Side-chain replacements in a minibinder against holo-[acyl-carrier-protein] synthase

The target is holo-[acyl-carrier-protein] synthase from Bacteroidota.

Target sequence: MIISIGCDIVEHSNFEKLGWANDENTLRRIFSKNEIAISPKVDIEKYYSSRFAVKEAVLKCLGTGMEDGISLKNIEISKSQIDLPRVSLSGKVKKISNSKRITNWHISITHTANSSAVFVIAESVELKK

Starting binder sequence: MTIREHAEEMARQMREEGLVQEKPELGKALIATAKKTIKYHPEIMEMLDELEQIVKEEAEAAQ

Co-folded model of the target and the binder:
Amino acid sequence: MIISIGCDIVEHSNFEKLGWANDENTLRRIFSKNEIAISPKVDIEKYYSSRFAVKEAVLKCLGTGMEDGISLKNIEISKSQIDLPRVSLSGKVKKISNSKRITNWHISITHTANSSAVFVIAESVELKK
Amino acid sequence: MTIREHAEEMARQMREEGLVQEKPELGKALIATAKKTIKYHPEIMEMLDELEQIVKEEAEAAQ
Repeated sequence: MIISIGCDIVEHSNFEKLGWANDENTLRRIFSKNEIAISPKVDIEKYYSSRFAVKEAVLKCLGTGMEDGISLKNIEISKSQIDLPRVSLSGKVKKISNSKRITNWHISITHTANSSAVFVIAESVELKK
Repeated sequence: MTIREHAEEMARQMREEGLVQEKPELGKALIATAKKTIKYHPEIMEMLDELEQIVKEEAEAAQ
């Protein structure tokens, strides 16, 4: 069953506006080591901006903001073998997700030259007893 | 919440983000991409179909 949904849009220029281009410490507060390690060689603004938008949409699904103990690097975006984006949660965010009985996350990302839009859908796959 | 209620909430969020009136082609593309990548999930597909219809009706009403 669908538990929650979230939507966000981001301009790729946010990569510069948020100070990520010239401040690795700021980047590491938002993105996991894995997300940074797999960043592409080109279109890095699109890569980081769209993943930031996914993190924002996940928070919308959870009904939470940047409270104490919430860290955006604990919302990690990766890709499956078939190039589909996936979300992995850790820390306090994972605890919130589990408390809402969320078992699956589905992500859709679409780009223009200047912006990205994202859907995030949280699902509970109930096991009948 | 019903599947329709989820679709209405997503439409509300899309409207707030400007994906219905200001950037309708990006909003349409986002729905189409979601349907393509999540197509083996019947409940989600039903929600996306409802969402697509809601957004289409809102765009037509603005014309």

Every structure and binding outcome here is a computed prediction, not a measurement.

1. With the starting binder as the template, what does Glu50→Leu do at a position in helix 3 that has no steady contact with the target? Prediction: The design performs on a par with the template in silico. Leu50 also stays clear of the target, which probably explains why trading a charge for a hydrophobic group matters little. The template keeps Glu50.

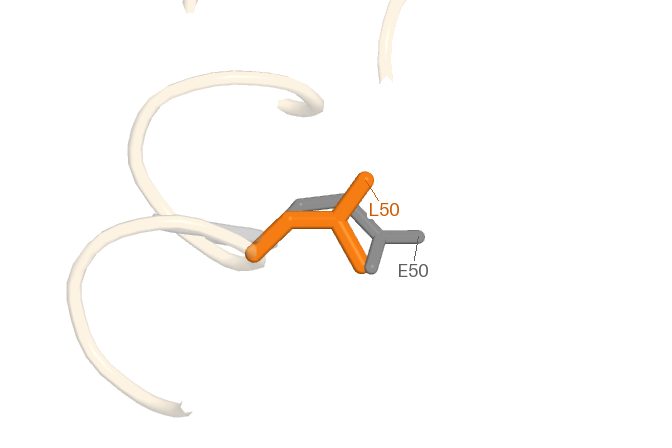
Glu50→Leu, with the old side chain in gray and the new in orange; target residues, blue in close-ups, are too distant to appear here. The close-ups each come from a single predicted structure, whose polar contacts are dashed; the text counts only contacts that most of the models share.

2. Binder Lys23 forms a salt bridge with target Glu11, while binder Tyr40 has no lasting target contact. What follows from the loop replacements Lys23→Tyr and Tyr40→Asn? Prediction: The pair is expected to enhance affinity greatly. Tyr23 gives up the salt bridge and rests against target Ile9, and Asn40 remains off the interface. Covering a hydrophobic side chain with a ring may be worth more than the charge pair, though neither replacement is tested alone. Both enter the template.

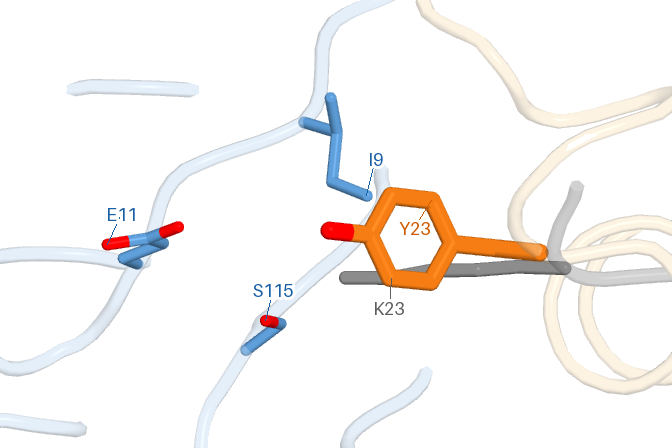
Lys23→Tyr beside target Ile9, Glu11 and Ser115.

3. How does Thr37→Gln fare in helix 2, where the binder's threonine touches target Leu84? Prediction: Affinity is expected to stay about the same. Glutamine meets the same leucine, and its longer polar side chain apparently finds nothing more to engage. Thr37 stays.

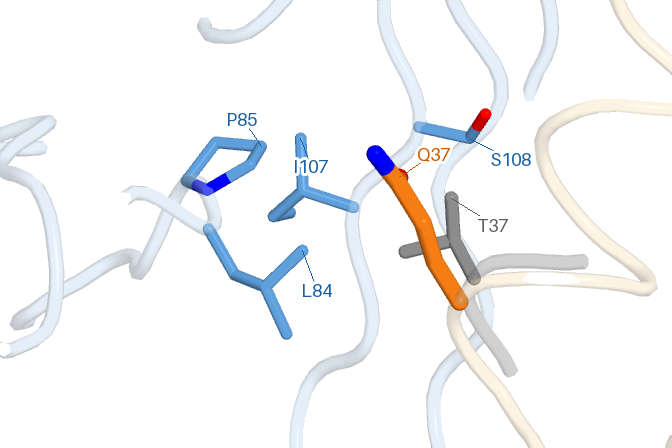
Thr37→Gln with target Leu84, Pro85, Ile107 and Ser108.

4. Ala34, in binder helix 2, lies against target Phe119 and hydrogen-bonds through its backbone to target Ser108. What is the effect of Ala34→Ile? Prediction: The design underperforms the template in silico. Isoleucine touches target Ser108, Phe119 and Ile121, but the hydrogen bond disappears. In binder helix 3, Ile44, Met47 and Leu48 lose contact with target His106, Ile121 and Phe119, respectively. The branched side chain seems to crowd its neighbors off the target, and Ala34 is retained.

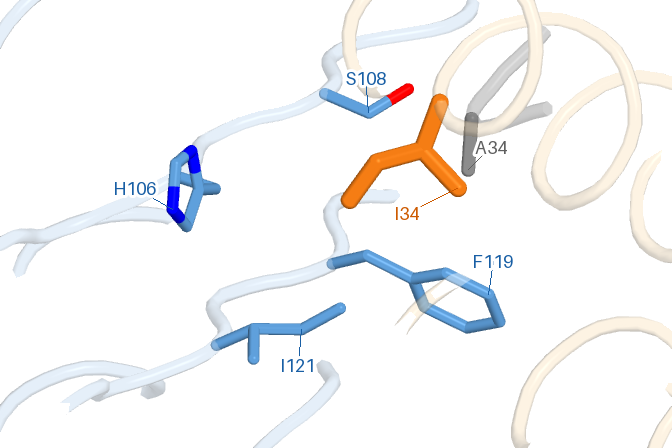
Ala34→Ile among target His106, Ser108, Phe119 and Ile121.

5. What happens with Met10→Leu in helix 1, where the binder's methionine spans target Ile5, Gly6, Cys7 and Phe119? Prediction: Design and template are roughly level in silico. Leucine keeps target Ile5 and Phe119 but no longer reaches Gly6 or Cys7, suggesting that the larger hydrophobic partners are sufficient. The template keeps Met10.

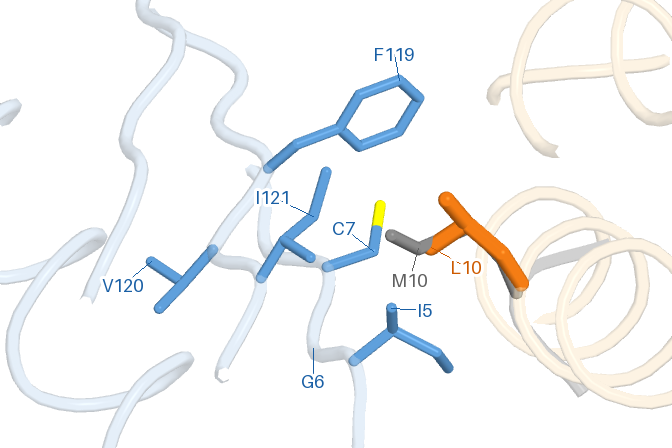
Met10→Leu near target Ile5, Gly6, Cys7 and Phe119.

6. Glu17, in binder helix 1, forms a salt bridge with target Lys60 and touches target Ile9 and the similarly charged Asp8. Ile38, in helix 2, contacts target His106. What do Glu17→Tyr and Ile38→Ser do together? Prediction: They are expected to reduce affinity. Tyr17 lies along target Cys7, Asp8 and Ile9 and hydrogen-bonds to Lys60, while Ser38 has no steady partner. Hydrogen bonds from binder Gln13 to target Ile5 and from binder Ala34 to target Ser108 vanish. A disturbed fit along the target's strands may contribute, but the cost cannot be assigned to either replacement. Neither is kept.

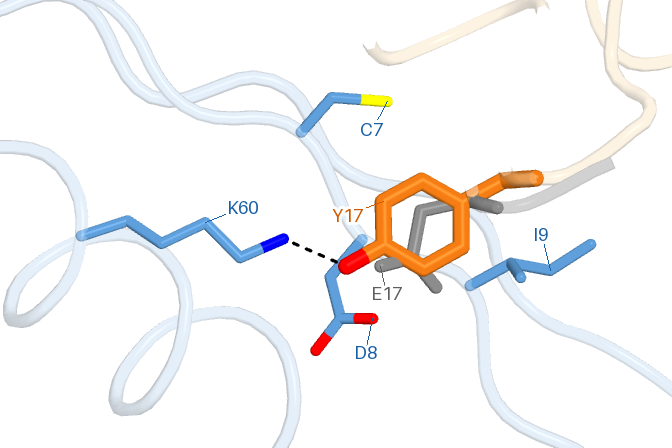
Glu17→Tyr with target Cys7, Asp8, Ile9 and Lys60.

7. From helix 1, binder Gln13 hydrogen-bonds to the backbone of target Ile5 and Cys7 and touches Gly6 between them. How does Gln13→Tyr compare? Prediction: This replacement underperforms in silico. The ring sits against target Ile5 and Gly6 without the hydrogen bonds. Glutamine's amide can both donate to and accept from a strand backbone, an arrangement that tyrosine probably cannot reproduce here. Gln13 remains.

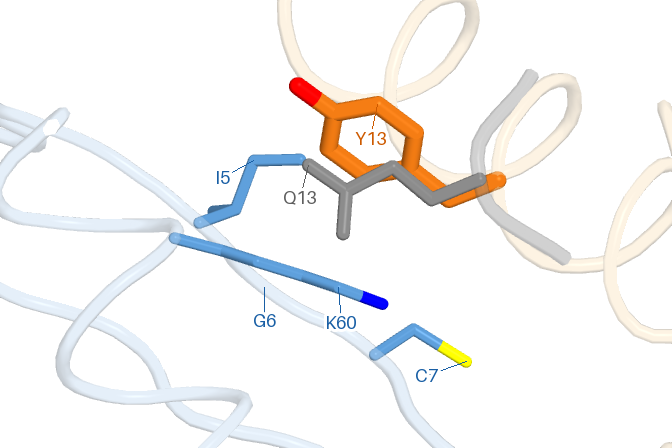
Gln13→Tyr alongside target Ile5, Gly6, Cys7 and Lys60.

8. What comes of Glu17→Gly, given that this binder glutamate pairs with target Lys60 and lies against Asp8 and Ile9? Prediction: Little change in affinity is expected. Glycine only grazes target Ile9, which binder Leu19 now also touches. Losing the attraction to Lys60 may be offset by relief of the repulsion from Asp8. The template is unchanged.

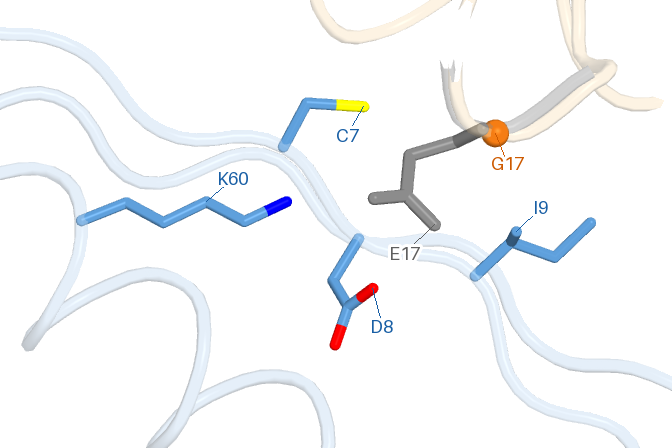
Glu17→Gly near target Cys7, Asp8, Ile9 and Lys60.

9. What does Ile38→Asn do in binder helix 2, where isoleucine leans on target His106? Prediction: The design outperforms the template in silico. Asn38 merely brushes target His106 and Ser108. Elsewhere, binder Ala34 loses its hydrogen bond to target Ser108, and binder Glu43 gains contact with target Ile2 while approaching the like charge of Glu123. These contacts do not readily explain the gain. Asn38 joins the template.

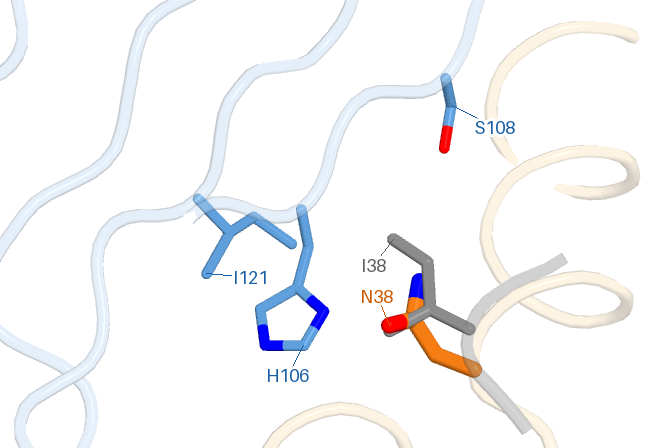
Ile38→Asn with target His106, Ser108 and Ile121.

10. Binder Leu26, in helix 2, nestles among target Ile9, Thr110, Thr112 and Ala117, and binder Leu51, in helix 3, touches target Phe119. What is the result of Leu26→Glu with Leu51→Phe? Prediction: The combination is expected to reduce affinity. Glu26 keeps target Ile9 and Thr112 and hydrogen-bonds to Ser115, but loses Thr110 and Ala117. Phe51 makes no stable target contact, and binder Met14 parts from target Phe119. A charge in a partly hydrophobic site, thinner coverage of Phe119, or both could be responsible. Both leucines stay.

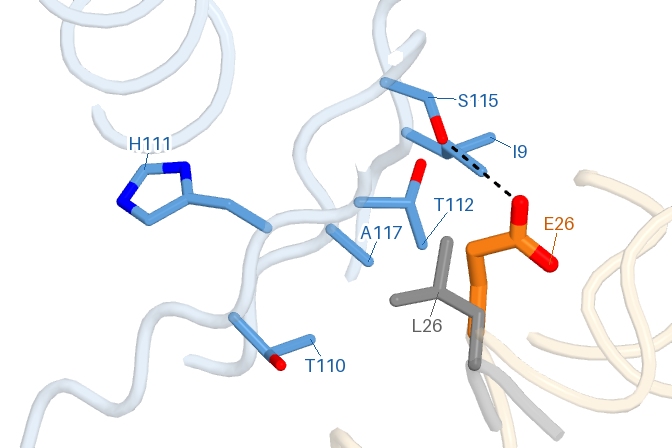
Leu26→Glu among target Ile9, Thr110, Thr112, Ser115 and Ala117.

11. Binder Glu17 sits by target Asp8, Ile9 and Lys60, and the binder's loop residue His41 now touches and hydrogen-bonds to target Glu123. How do Glu17→Lys and His41→Tyr fare? Prediction: The design about matches the template in silico. Lys17 still touches target Ile9 and forms a salt bridge with Asp8, but lies near the positive Lys60, so it plausibly just exchanges which neighbor attracts and which repels. Tyr41 leaves target Glu123 for His106. Neither replacement is carried forward.

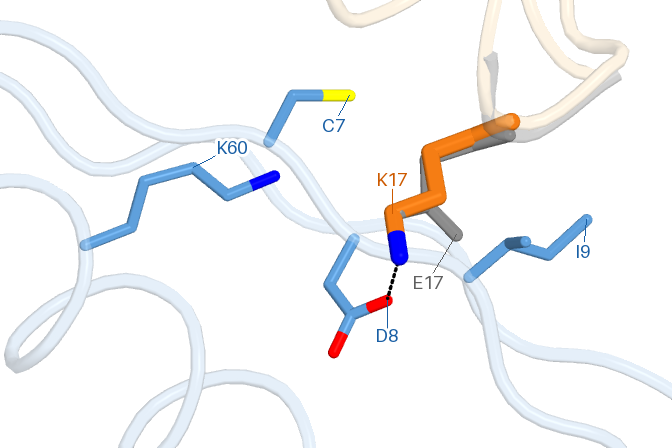
Glu17→Lys beside target Cys7, Asp8, Ile9 and Lys60.

12. In binder helix 1, Glu9 touches target Ile5, and Gln13 lies over target Gly6 while hydrogen-bonding to the backbone on either side. What about Glu9→Leu with Gln13→Trp? Prediction: In silico, the pair underperforms the template. Leu9 preserves the Ile5 contact, whereas Trp13 leaves the strand for target Lys60. The lost hydrogen bonds are the likeliest cause, as with tyrosine in design 7, although a contribution from Leu9 cannot be excluded. Both replacements are dropped.

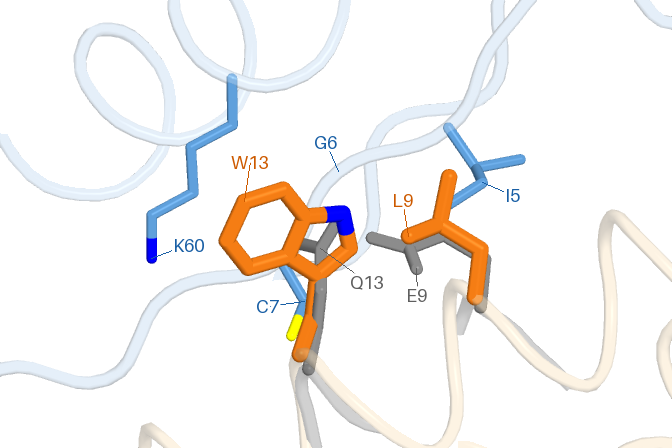
Gln13→Trp and Glu9→Leu with target Ile5, Gly6, Cys7 and Lys60.

13. With Asn38 in the template, binder Met10 still contacts target Ile5, Gly6, Cys7 and Phe119. What does Met10→Leu do in this setting? Prediction: Expected affinity is again essentially unchanged. Leucine retains target Ile5 and Phe119, and binder Glu17 picks up a contact with target Cys7. The shorter hydrophobic side chain appears adequate but offers no advantage, so Met10 stays.

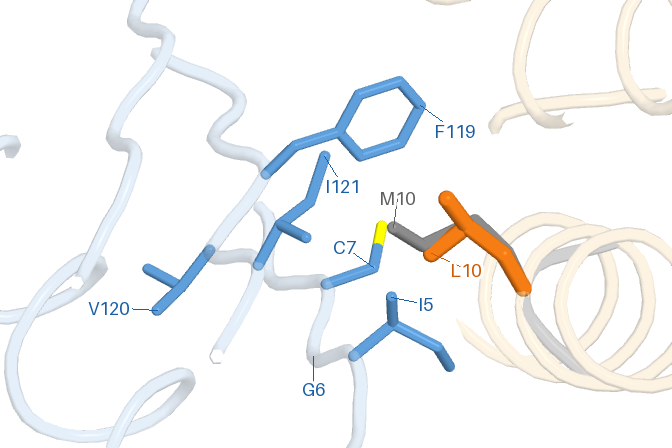
Met10→Leu shown with target Ile5, Gly6, Cys7 and Phe119.

14. What if Met10→Leu is combined with Glu17→Lys, altering both the binder's contact with target Ile5, Gly6, Cys7 and Phe119 and its contact with Asp8, Ile9 and Lys60? Prediction: The design holds about even with the template in silico. Leu10 keeps target Ile5 and Phe119, and Lys17 pairs with target Asp8 close to Lys60. Each behaves as it did earlier, with no sign that they reinforce one another. Neither is adopted.

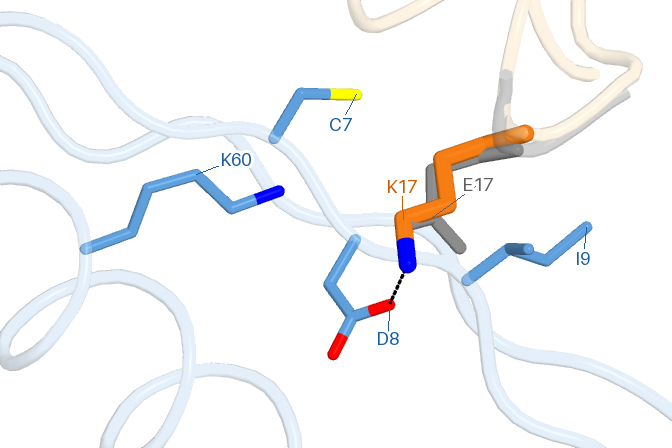
Glu17→Lys shown with target Cys7, Asp8, Ile9 and Lys60.

15. Binder Leu48 reaches target Phe119 from helix 3. What is the effect of Leu48→Ile? Prediction: No appreciable shift in affinity is expected. Isoleucine, which branches closer to the backbone, has no steady target contact, and binder Thr33 loses its hydrogen bond to target Thr110. These interactions seem to contribute little in this setting. The template keeps Leu48.

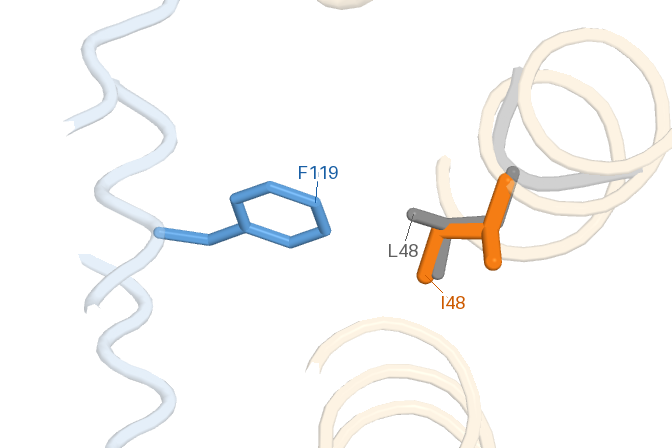
Leu48→Ile with target Phe119.

16. Binder Met14 meets target Phe119 from helix 1. How does Met14→Trp fare? Prediction: The design underperforms the template in silico by a wide margin. Tryptophan touches target Cys7 and Phe119, and binder Met47 also reaches Phe119. However, binder Leu19 separates from target Ala117, and binder Ile31 from Phe119. The bulky, rigid indole probably disrupts a hydrophobic cluster that flexible methionine fits into. Met14 is retained.

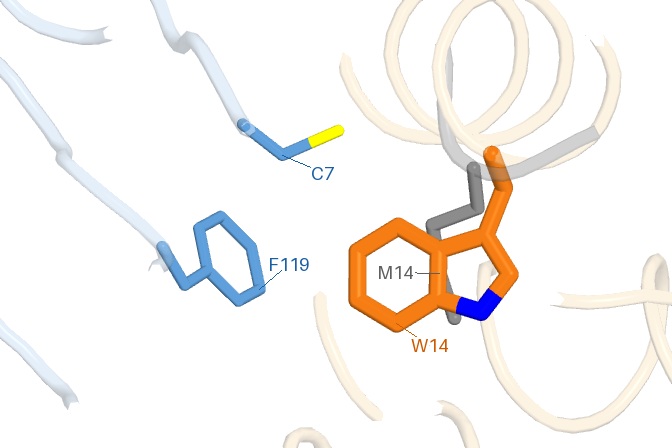
Met14→Trp next to target Cys7 and Phe119.

The best design overall is design 9, which carries Lys23→Tyr, Ile38→Asn and Tyr40→Asn. It far outperforms the starting binder in silico, and its interface is modeled with confidence.

Final binder sequence: MTIREHAEEMARQMREEGLVQEYPELGKALIATAKKTNKNHPEIMEMLDELEQIVKEEAEAAQ

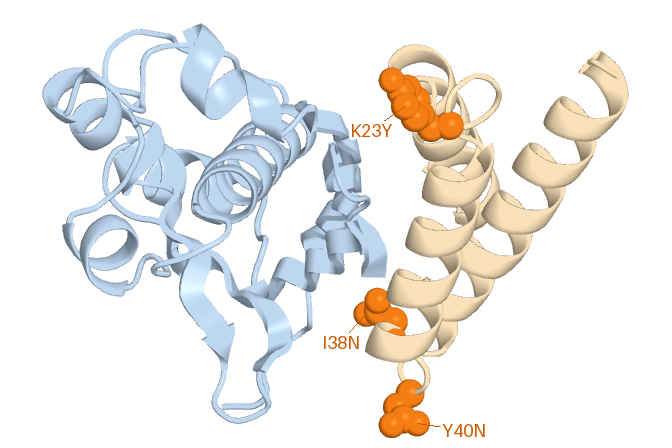
The whole final complex, with the target in pale blue, the binder in pale orange, and binder Tyr23, Asn38 and Asn40 as orange spheres.

What does this target want from a binder? The predictions favor a closely fitted hydrophobic face laid across the target's strands. Binder Met10, Met14, Leu30, Ile31, Ala34, Leu48 and Leu51 surround target Phe119. Binder Leu26 covers target Ile9 and Ala117, while binder Ile44 and Met47 cover target Ile2 and Ile121. Within this face, the models prefer a small residue at 34 and flexible methionine at 14, and accept methionine or leucine at 10.

Around that face, the predictions favor glutamine at binder position 13 to hydrogen-bond with the target backbone, asparagine over isoleucine at 38, and tyrosine at 23 together with asparagine at 40. Position 17, beside opposite target charges, tolerates glutamate, lysine or glycine, and the replacements tried at 37, 48 and 50 make little difference.

The predictions argue against extra bulk at 14 or 34 and against aromatic rings at 13. They also disfavor Tyr17 with Ser38 and Glu26 with Phe51, each tested only as a pair. New contacts from a larger side chain appear to be a poor trade when they cost the neighboring residues theirs.